The target is ribosomal silencing factor RsfS from Bacillota.

Target sequence: MLLSPQAMVNIAVLAAEEKKSWDVTVLDIRKITVIADYFIICSGRSKTQVQAIAENILEKMEREGVTAQRREGFREGEWVLLDFGDVVVHIFQDAVRQFYNLERLWGDAPVVGVPVNI

Starting minibinder sequence: SKELEAAARRSFAIVANIAREILKKAPPEHKSAAAYLIRLHIRALKEFAKKVENPEELLKAIKEIEESYRRKLQ

Computed backbone of the complex, before any changes:
Amino acid sequence: MLLSPQAMVNIAVLAAEEKKSWDVTVLDIRKITVIADYFIICSGRSKTQVQAIAENILEKMEREGVTAQRREGFREGEWVLLDFGDVVVHIFQDAVRQFYNLERLWGDAPVVGVPVNI
Amino acid sequence: SKELEAAARRSFAIVANIAREILKKAPPEHKSAAAYLIRLHIRALKEFAKKVENPEELLKAIKEIEESYRRKLQ
């Protein structure tokens, strides 16, 4: 892999914002869990938008030579997980995100310099 | 070594919370992402166990989680 985890985060965040994702949150989980360096958690309004966000992230990462090791939930479009190794992206329909509140599991993780609106 | 053990304990606690809070009550359309997240943590914990002095307690705890949620991890 040629890209740093930070560069992957920047690409994924910009790709999500391009498709009008909101509440894009980056968690630095390096000191909290052994599975990855960063989680990205973001929202879409519908199945169609969640899928579009995921496709754009996949496309932009592929242009930089990074292929997802796994994608889960894409067909359903309610909770999509994209595993890029050091970076894992979660794309939720907003109601699903609010219901699970997945961020609380890593609640003490530092939020990385992404100007994410509320 | 103590820092590595602490990180493993947190990862283990996170797996337990995902299993309890999410996978146990998730409808089918959410289970694939939740199950994968659990498998990702389990895989990492198993690899970490290969590097510790006394992995037996950790491996037993991992196996207990796998057995508790086997159906849902499929």

Every structure and change in binding described here is a computed prediction, not a measurement.

## Step 1

Problem: Estimate whether tyrosines in place of the binder's Ala33 and Arg39, both in helix 2, improve, impair, or maintain binding.

Solution: They likely impair it, so the starting design remains the baseline. Ala33 touches the target's Trp79; tyrosine adds a hydrogen bond to that residue's backbone and reaches target Glu72 and Leu81. Tyr39 removes a positive charge near target Arg70 but hardly meets it. These apparent gains do not explain the result.

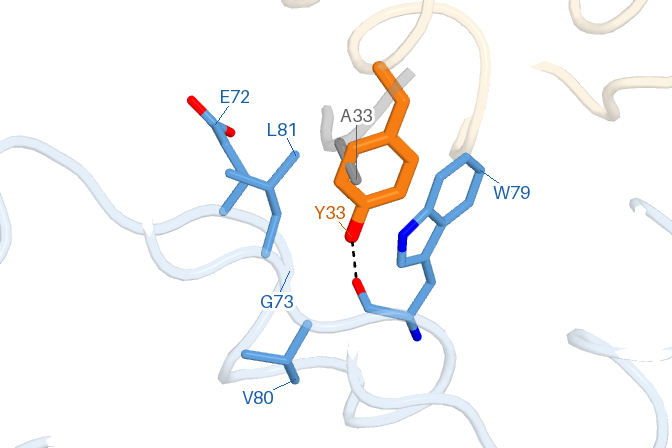
Tyrosine (orange) in place of binder Ala33 (gray), with target residues including Glu72, Trp79 and Leu81 in blue. Only one of the repeated predictions is pictured each time, with dashes for its possible hydrogen bonds; the discussion ignores those that don't recur across predictions.

## Step 2

Problem: Classify the effect of tryptophan in place of Glu29, in the binder's loop, on affinity: enhancing, neutral, or detrimental?

Solution: Neutral, as predicted, and the baseline stays. Tryptophan keeps contact with target Glu76 and replaces a like-charge pairing with target Glu78 by packing and a hydrogen bond. Binder His30 loses its own packing against that glutamate, perhaps cancelling the gain.

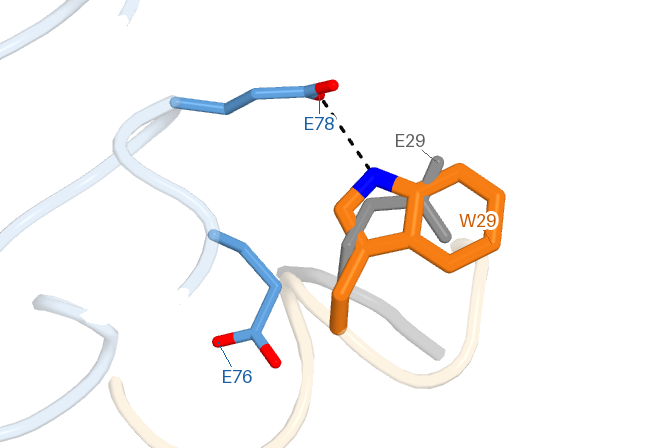
Tryptophan in place of binder Glu29, with target Glu76 and Glu78.

## Step 3

Problem: Would aspartate in place of Tyr36, in helix 2, make the binder better?

Solution: Probably not; it looks worse and is dropped. Tyrosine lies across the target's Arg70, Glu72, Leu81 and Asp83, hydrogen bonding to the last. Aspartate forms a salt bridge with the arginine but puts negative charge beside the glutamate, which may be costly on this partly acidic patch.

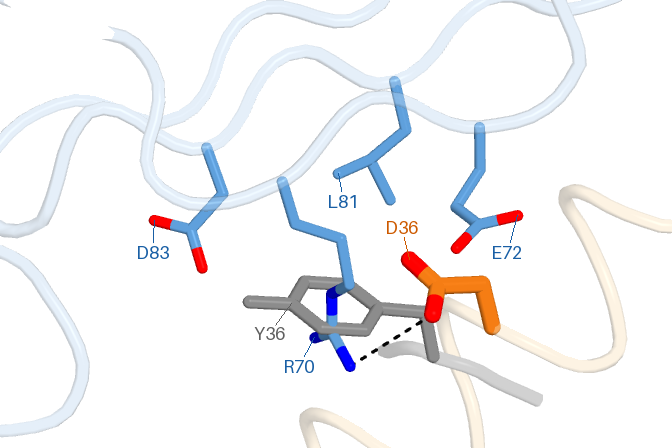
Aspartate in place of binder Tyr36, with target Arg70, Glu72, Leu81 and Asp83.

## Step 4

Problem: What does glutamate in place of the binder's Ala33 do to the strength of the complex?

Solution: Nothing notable is predicted, so alanine stays. The longer side chain still meets target Trp79 and also reaches target Glu72. There seems to be room for a flexible residue here, though bringing two acids together offers no obvious benefit.

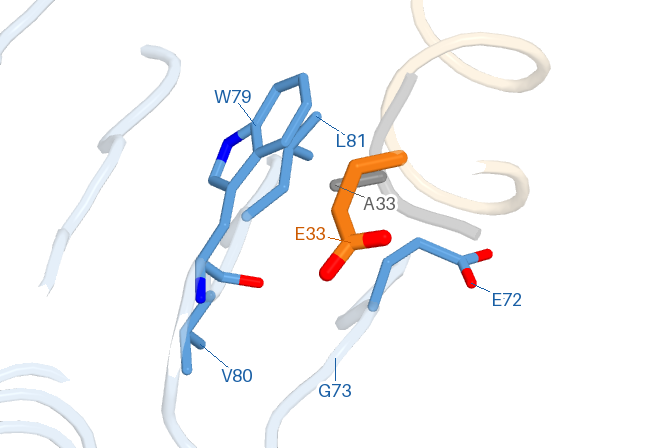
Glutamate in place of binder Ala33, with target Glu72, Trp79 and Leu81.

## Step 5

Problem: Is binding lower or higher with alanine in place of Arg10 and leucine in place of Glu21, both in the binder's helix 1?

Solution: Lower, by prediction, and neither is kept. Arg10 loses its salt bridge to target Asp108, and Glu21 its bridge to target Arg104. Alanine still touches target Ile32 and leucine finds target Tyr100, but these nonpolar contacts apparently fail to compensate. Either substitution could be responsible.

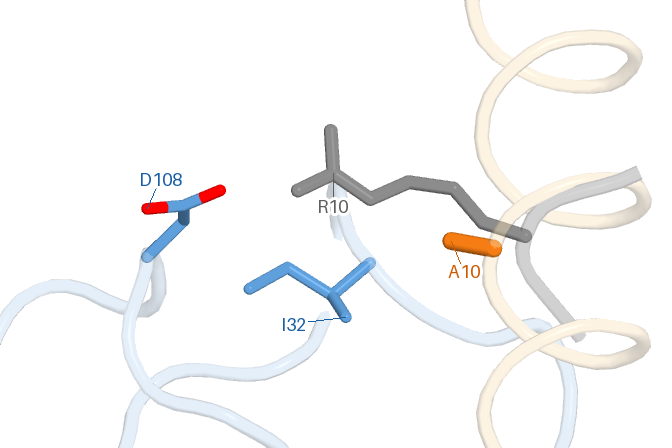
Alanine in place of binder Arg10, with target Ile32 and Asp108.

## Step 6

Problem: What's the verdict on histidine in place of the binder's Glu29 with phenylalanine in place of its Ala33?

Solution: Unfavourable, with weaker predicted binding; the baseline stands. The original residues touch target Glu76 and Trp79, respectively. Neither new ring can be placed reliably, so contacts offer no explanation.

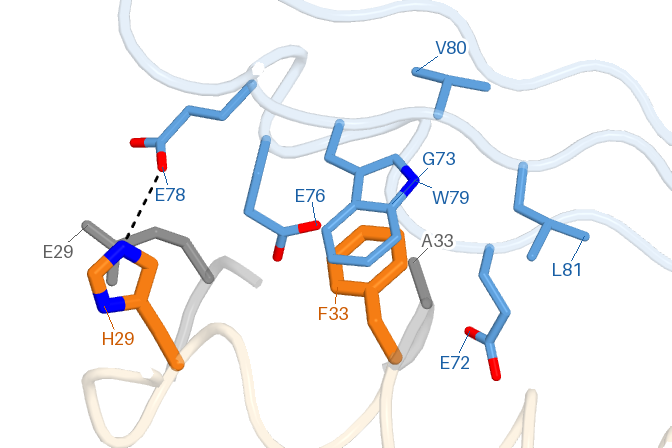
Phenylalanine and histidine in place of binder Ala33 and Glu29, with target Glu72, Glu76, Glu78 and Trp79.

## Step 7

Problem: Estimate whether valine in place of Ala44, in the binder's helix 2, improves, impairs, or maintains binding.

Solution: It likely maintains binding and is not adopted. Both side chains rest against the target's Val34 and Ile35. This nonpolar stretch of loop seems to accept the extra bulk without rewarding it.

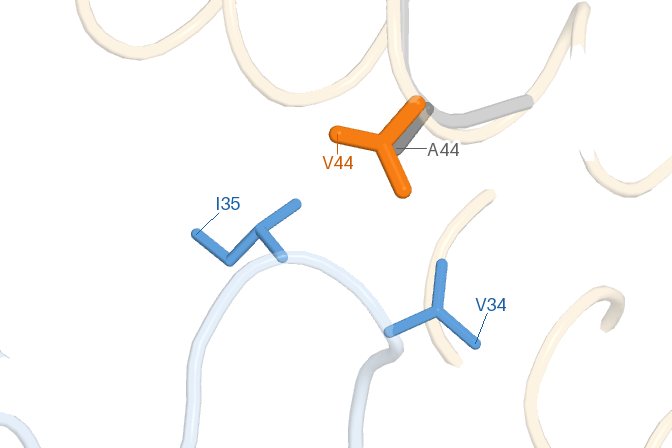
Valine in place of binder Ala44, with target Val34 and Ile35.

## Step 8

Problem: Classify the effect of leucine in place of Ile22, in the binder's helix 1, on affinity: enhancing, neutral, or detrimental?

Solution: Neutral in the model, so isoleucine remains. Leucine keeps contact with the target's Tyr100 and trades its Trp79 for its Leu102, plausibly an even exchange of hydrophobic partners.

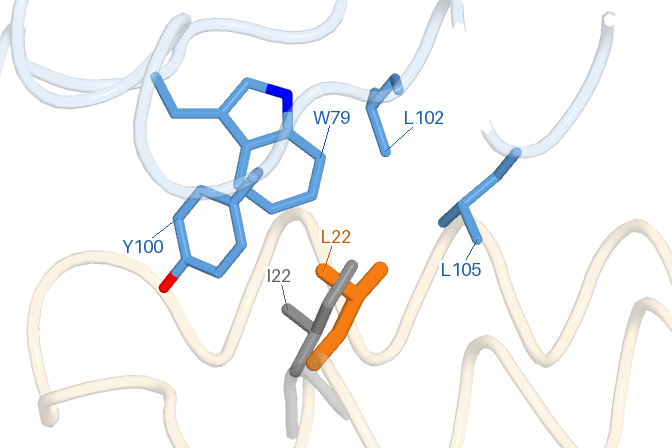
Leucine in place of binder Ile22, with target Trp79, Tyr100, Leu102 and Leu105.

## Step 9

Problem: Would aspartate in place of Glu21 and alanine in place of Tyr36 make the binder better?

Solution: Probably not; it looks unchanged, and the baseline holds. The shorter acid loses the salt bridge to target Arg104, and alanine retains only target Glu72 among tyrosine's partners. Binder Leu40 leaves the target's Ile35 for its Leu81, Asp83 and Val88, which may make up for the missing ring.

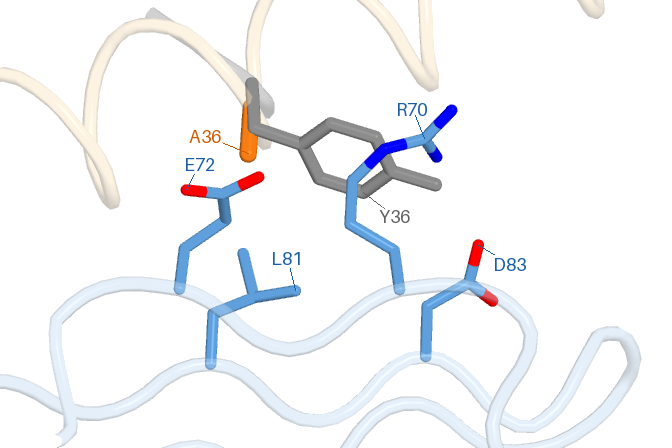
Alanine in place of binder Tyr36, with target Arg70, Glu72, Leu81 and Asp83.

## Step 10

Problem: What does threonine in place of Ile18, in the binder's helix 1, do to the strength of the complex?

Solution: It is predicted to strengthen it, and this design becomes the baseline. Isoleucine rests against target Leu105, whereas the smaller, more polar threonine only grazes target Trp106. Binder Ile22 now reaches target Leu102 and Leu105, and binder Ile14 reaches target Ile32, so the benefit may come from how neighbouring residues settle.

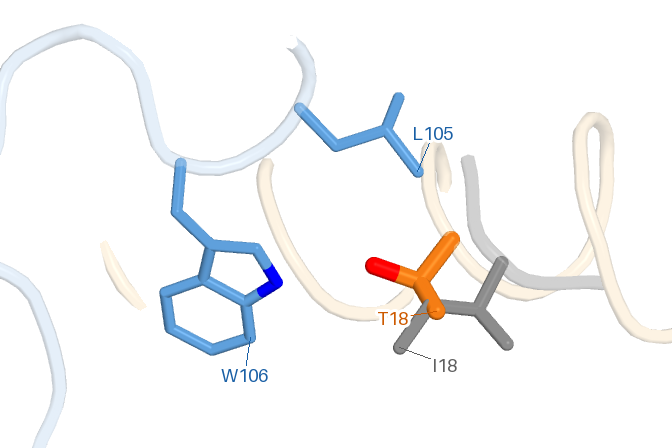
Threonine in place of binder Ile18, with target Leu105 and Trp106.

## Step 11

Problem: Is binding lower or higher with glutamine in place of Glu29 in the binder's loop and histidine in place of Phe48 in its helix 2?

Solution: Much higher, by prediction, and both join the baseline. Glutamine only brushes the target's Glu76 and Glu78, but removes a negative charge beside them. Histidine keeps phenylalanine's contact with target Val34 and adds packing and a hydrogen bond to target Thr33. Binder Val15 also gains that threonine, and binder Thr18 settles against target Leu105 and Trp106. Charge relief and the new bond may both help; their shares cannot be separated.

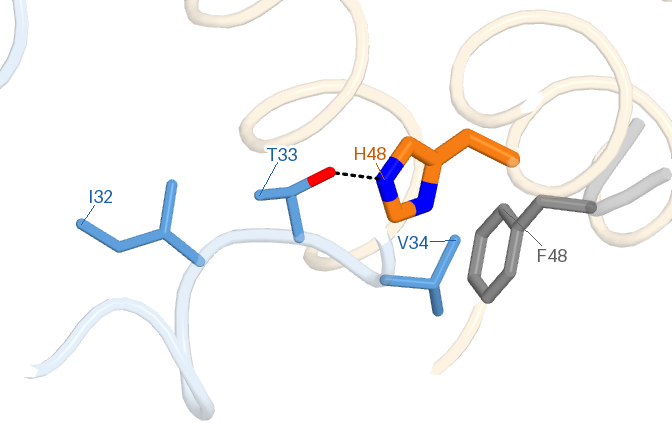
Histidine in place of binder Phe48, with target Ile32, Thr33 and Val34, the old binder overlaid on the new pose.

## Step 12

Problem: What's the verdict on alanine in place of Ser32 and proline in place of Ala33, early in the binder's helix 2?

Solution: Unfavourable, with weaker binding expected, so both are discarded. Serine hydrogen bonds to target Glu72 and the backbone of target Gly73; alanine has no hydroxyl and loses both bonds. Proline keeps contact with target Trp79 and adds target Glu72, but constrains the binder's backbone. This step alone cannot apportion the cost.

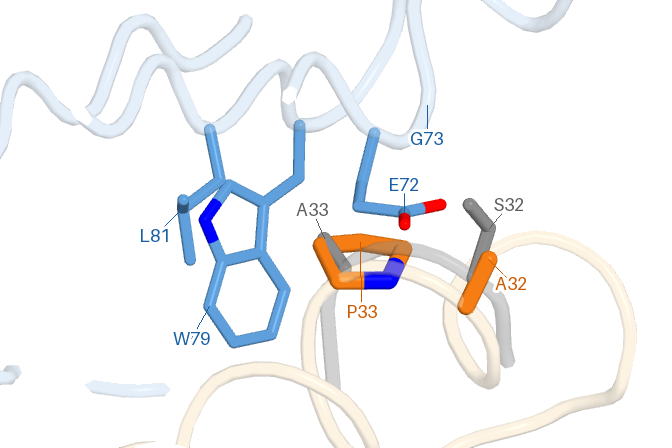
Alanine and proline in place of binder Ser32 and Ala33, with target Glu72, Gly73 and Trp79.

## Step 13

Problem: Estimate whether valine in place of the binder's Thr18 improves, impairs, or maintains binding.

Solution: It likely impairs binding severely, and threonine stays. Valine swaps a hydroxyl for a methyl, keeping contact with the target's Trp106 but losing its Leu105. Binder Lys25 also loses a hydrogen bond to the backbone of target Phe99. Threonine outperforms both isoleucine and valine, suggesting that polarity matters here, although it shows no hydrogen bond to the target.

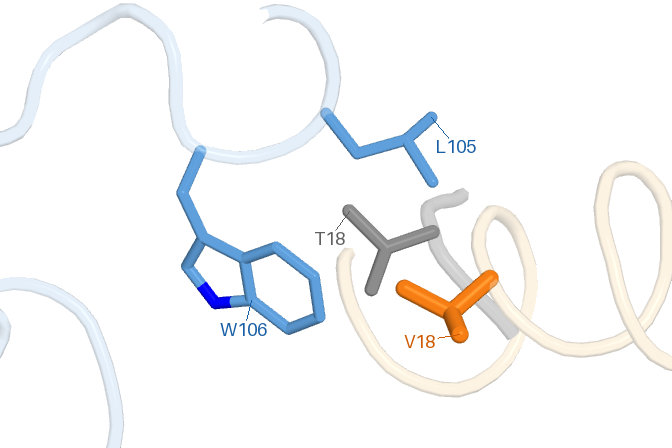
Valine in place of binder Thr18, with target Leu105 and Trp106.

## Step 14

Problem: Classify the effect on affinity of arginine in place of the binder's Ala7 with alanine in place of its Ser32: enhancing, neutral, or detrimental?

Solution: Detrimental in the model, and neither is retained. Ala7, in helix 1, has no lasting partner, while arginine reaches target Val34. Removing serine again costs the hydrogen bonds to target Glu72 and Gly73, which probably outweigh the new contact.

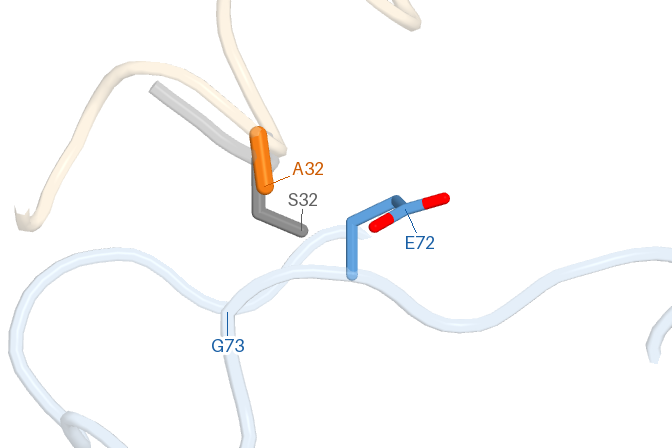
Alanine in place of binder Ser32, with target Glu72 and Gly73.

## Step 15

Problem: Would proline in place of Ala33, on its own, make the binder better?

Solution: Probably not; it looks worse, and alanine stays. Proline touches the target's Glu72 as well as its Trp79, but the binder shifts. Its Val15 parts from target Thr33, and its Thr18 from target Leu105 and Trp106. The rigid ring may alter how both helices sit.

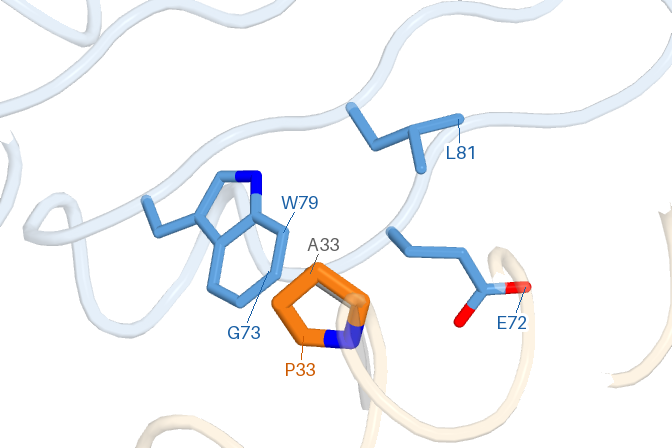
Proline in place of binder Ala33, with target Glu72, Gly73, Trp79 and Leu81.

## Step 16

Problem: What do glutamine in place of the binder's Glu21 and aspartate in place of its Glu47 do to the strength of the complex?

Solution: They are predicted to weaken it greatly and are dropped. Glutamine keeps the contact Glu21 now makes with target Leu105, while the shorter aspartate, in helix 2, loses target Val34. Binder Val15 and Thr18 lose packing too. Lost charge, lost reach or both could be the cause.

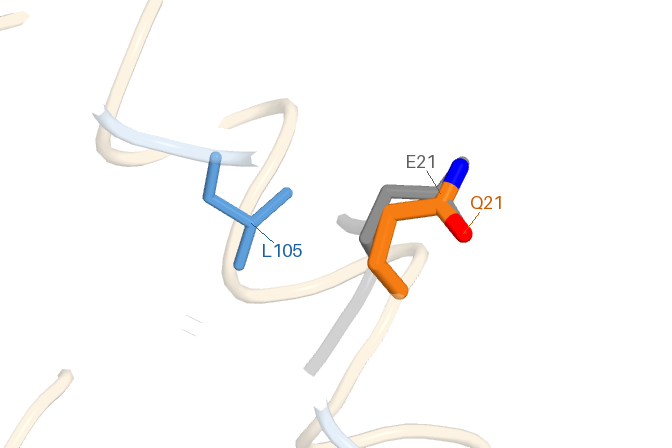
Glutamine in place of binder Glu21, with target Leu105.

## Step 17

Problem: Is binding lower or higher with only alanine in place of the binder's Ser32?

Solution: Far lower, by prediction, so serine remains. Alanine touches target Glu72 but cannot replace the hydrogen bonds to it and to the backbone of target Gly73. With the substitution isolated, the hydroxyl looks like an important anchor. The contacts leave unclear why the earlier pairs containing it suffer less.

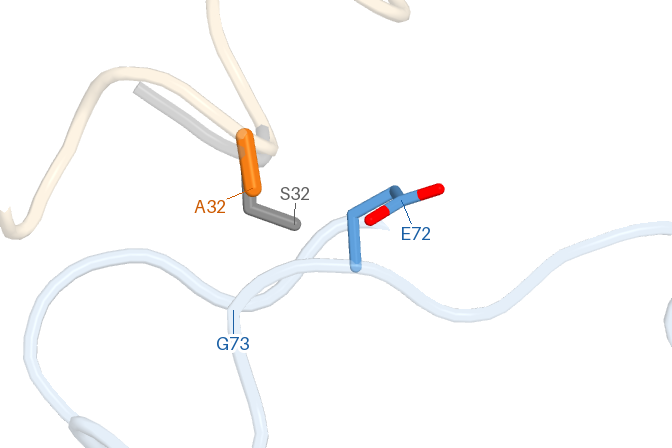
Alanine in place of binder Ser32, beside target Glu72 and Gly73.

## Step 18

Problem: What's the verdict on serine in place of Val15, in the binder's helix 1?

Solution: Unfavourable, with weaker computed binding; valine is kept. It nestles against the target's Thr33 and Ile35, whereas serine offers only a hydrogen bond to the former. Binder His48 loses its own bond to that threonine, so the design seems to give up packing merely to trade one hydrogen bond for another.

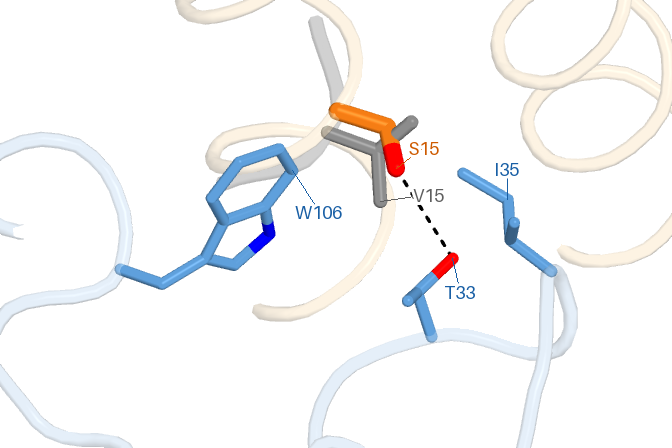
Serine in place of binder Val15, with target Thr33, Ile35 and Trp106.

## Step 19

Problem: Estimate whether glutamate in place of the binder's Lys25 with tryptophan in place of its Arg39 improves, impairs, or maintains binding.

Solution: The pair likely impairs binding sharply and is rejected. Lys25, in helix 1, lies along target Phe99 and Tyr100 and hydrogen bonds to the former's backbone. Glutamate, a poor donor, keeps only the packing with phenylalanine. Tryptophan removes the like charge near target Arg70 but finds no stable partner. The lost bond is a plausible cause, though neither substitution is tested alone.

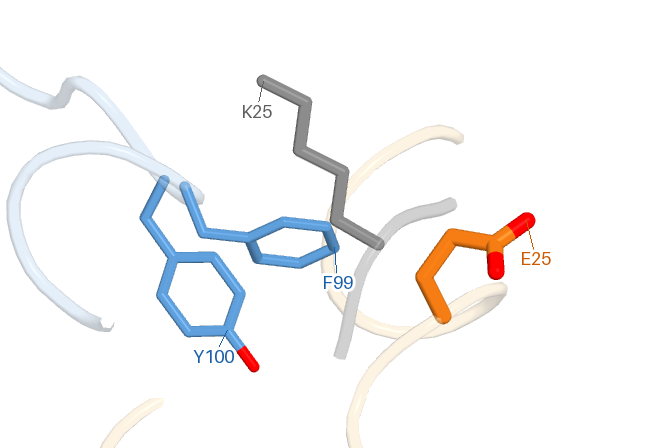
Glutamate in place of binder Lys25, with target Phe99 and Tyr100.

## What the target wants

The best design comes from step 11 and is predicted to bind far better than the start, with a confidently modelled interface. It carries threonine in place of Ile18, glutamine in place of Glu29 and histidine in place of Phe48.

Final sequence: SKELEAAARRSFAIVANTAREILKKAPPQHKSAAAYLIRLHIRALKEHAKKVENPEELLKAIKEIEESYRRKLQ

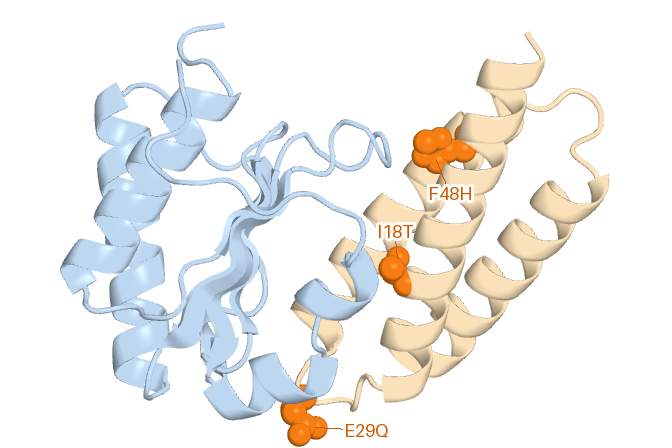
The final complex, with the target pale blue, the binder pale orange and the substituted side chains as orange spheres.

In binder helix 1, the predictions favour nonpolar Val15 against target Thr33 and Ile35, and small, polar Thr18 beside target Leu105 and Trp106. Binder Ile14 and Ile22 supply further hydrophobic contact, and binder Lys25 bonds to the target's backbone.

In the binder's loop and helix 2, they favour a hydroxyl at 32 for target Glu72 and Gly73, and the pairing of uncharged Gln29 with hydrogen-bonding His48. Alanine suffices at 33 against target Trp79. Binder His30, Tyr36 and Leu37 make broad contacts, though the tyrosine appears replaceable in one paired substitution.

The predictions argue against serine at binder position 15, isoleucine or valine at 18, alanine at 32, proline at 33 and aspartate at 36. Aromatics at 33 or 39 and changes to the binder's Arg10, Lys25 or Glu47 also deserve caution, although that evidence comes only from paired substitutions.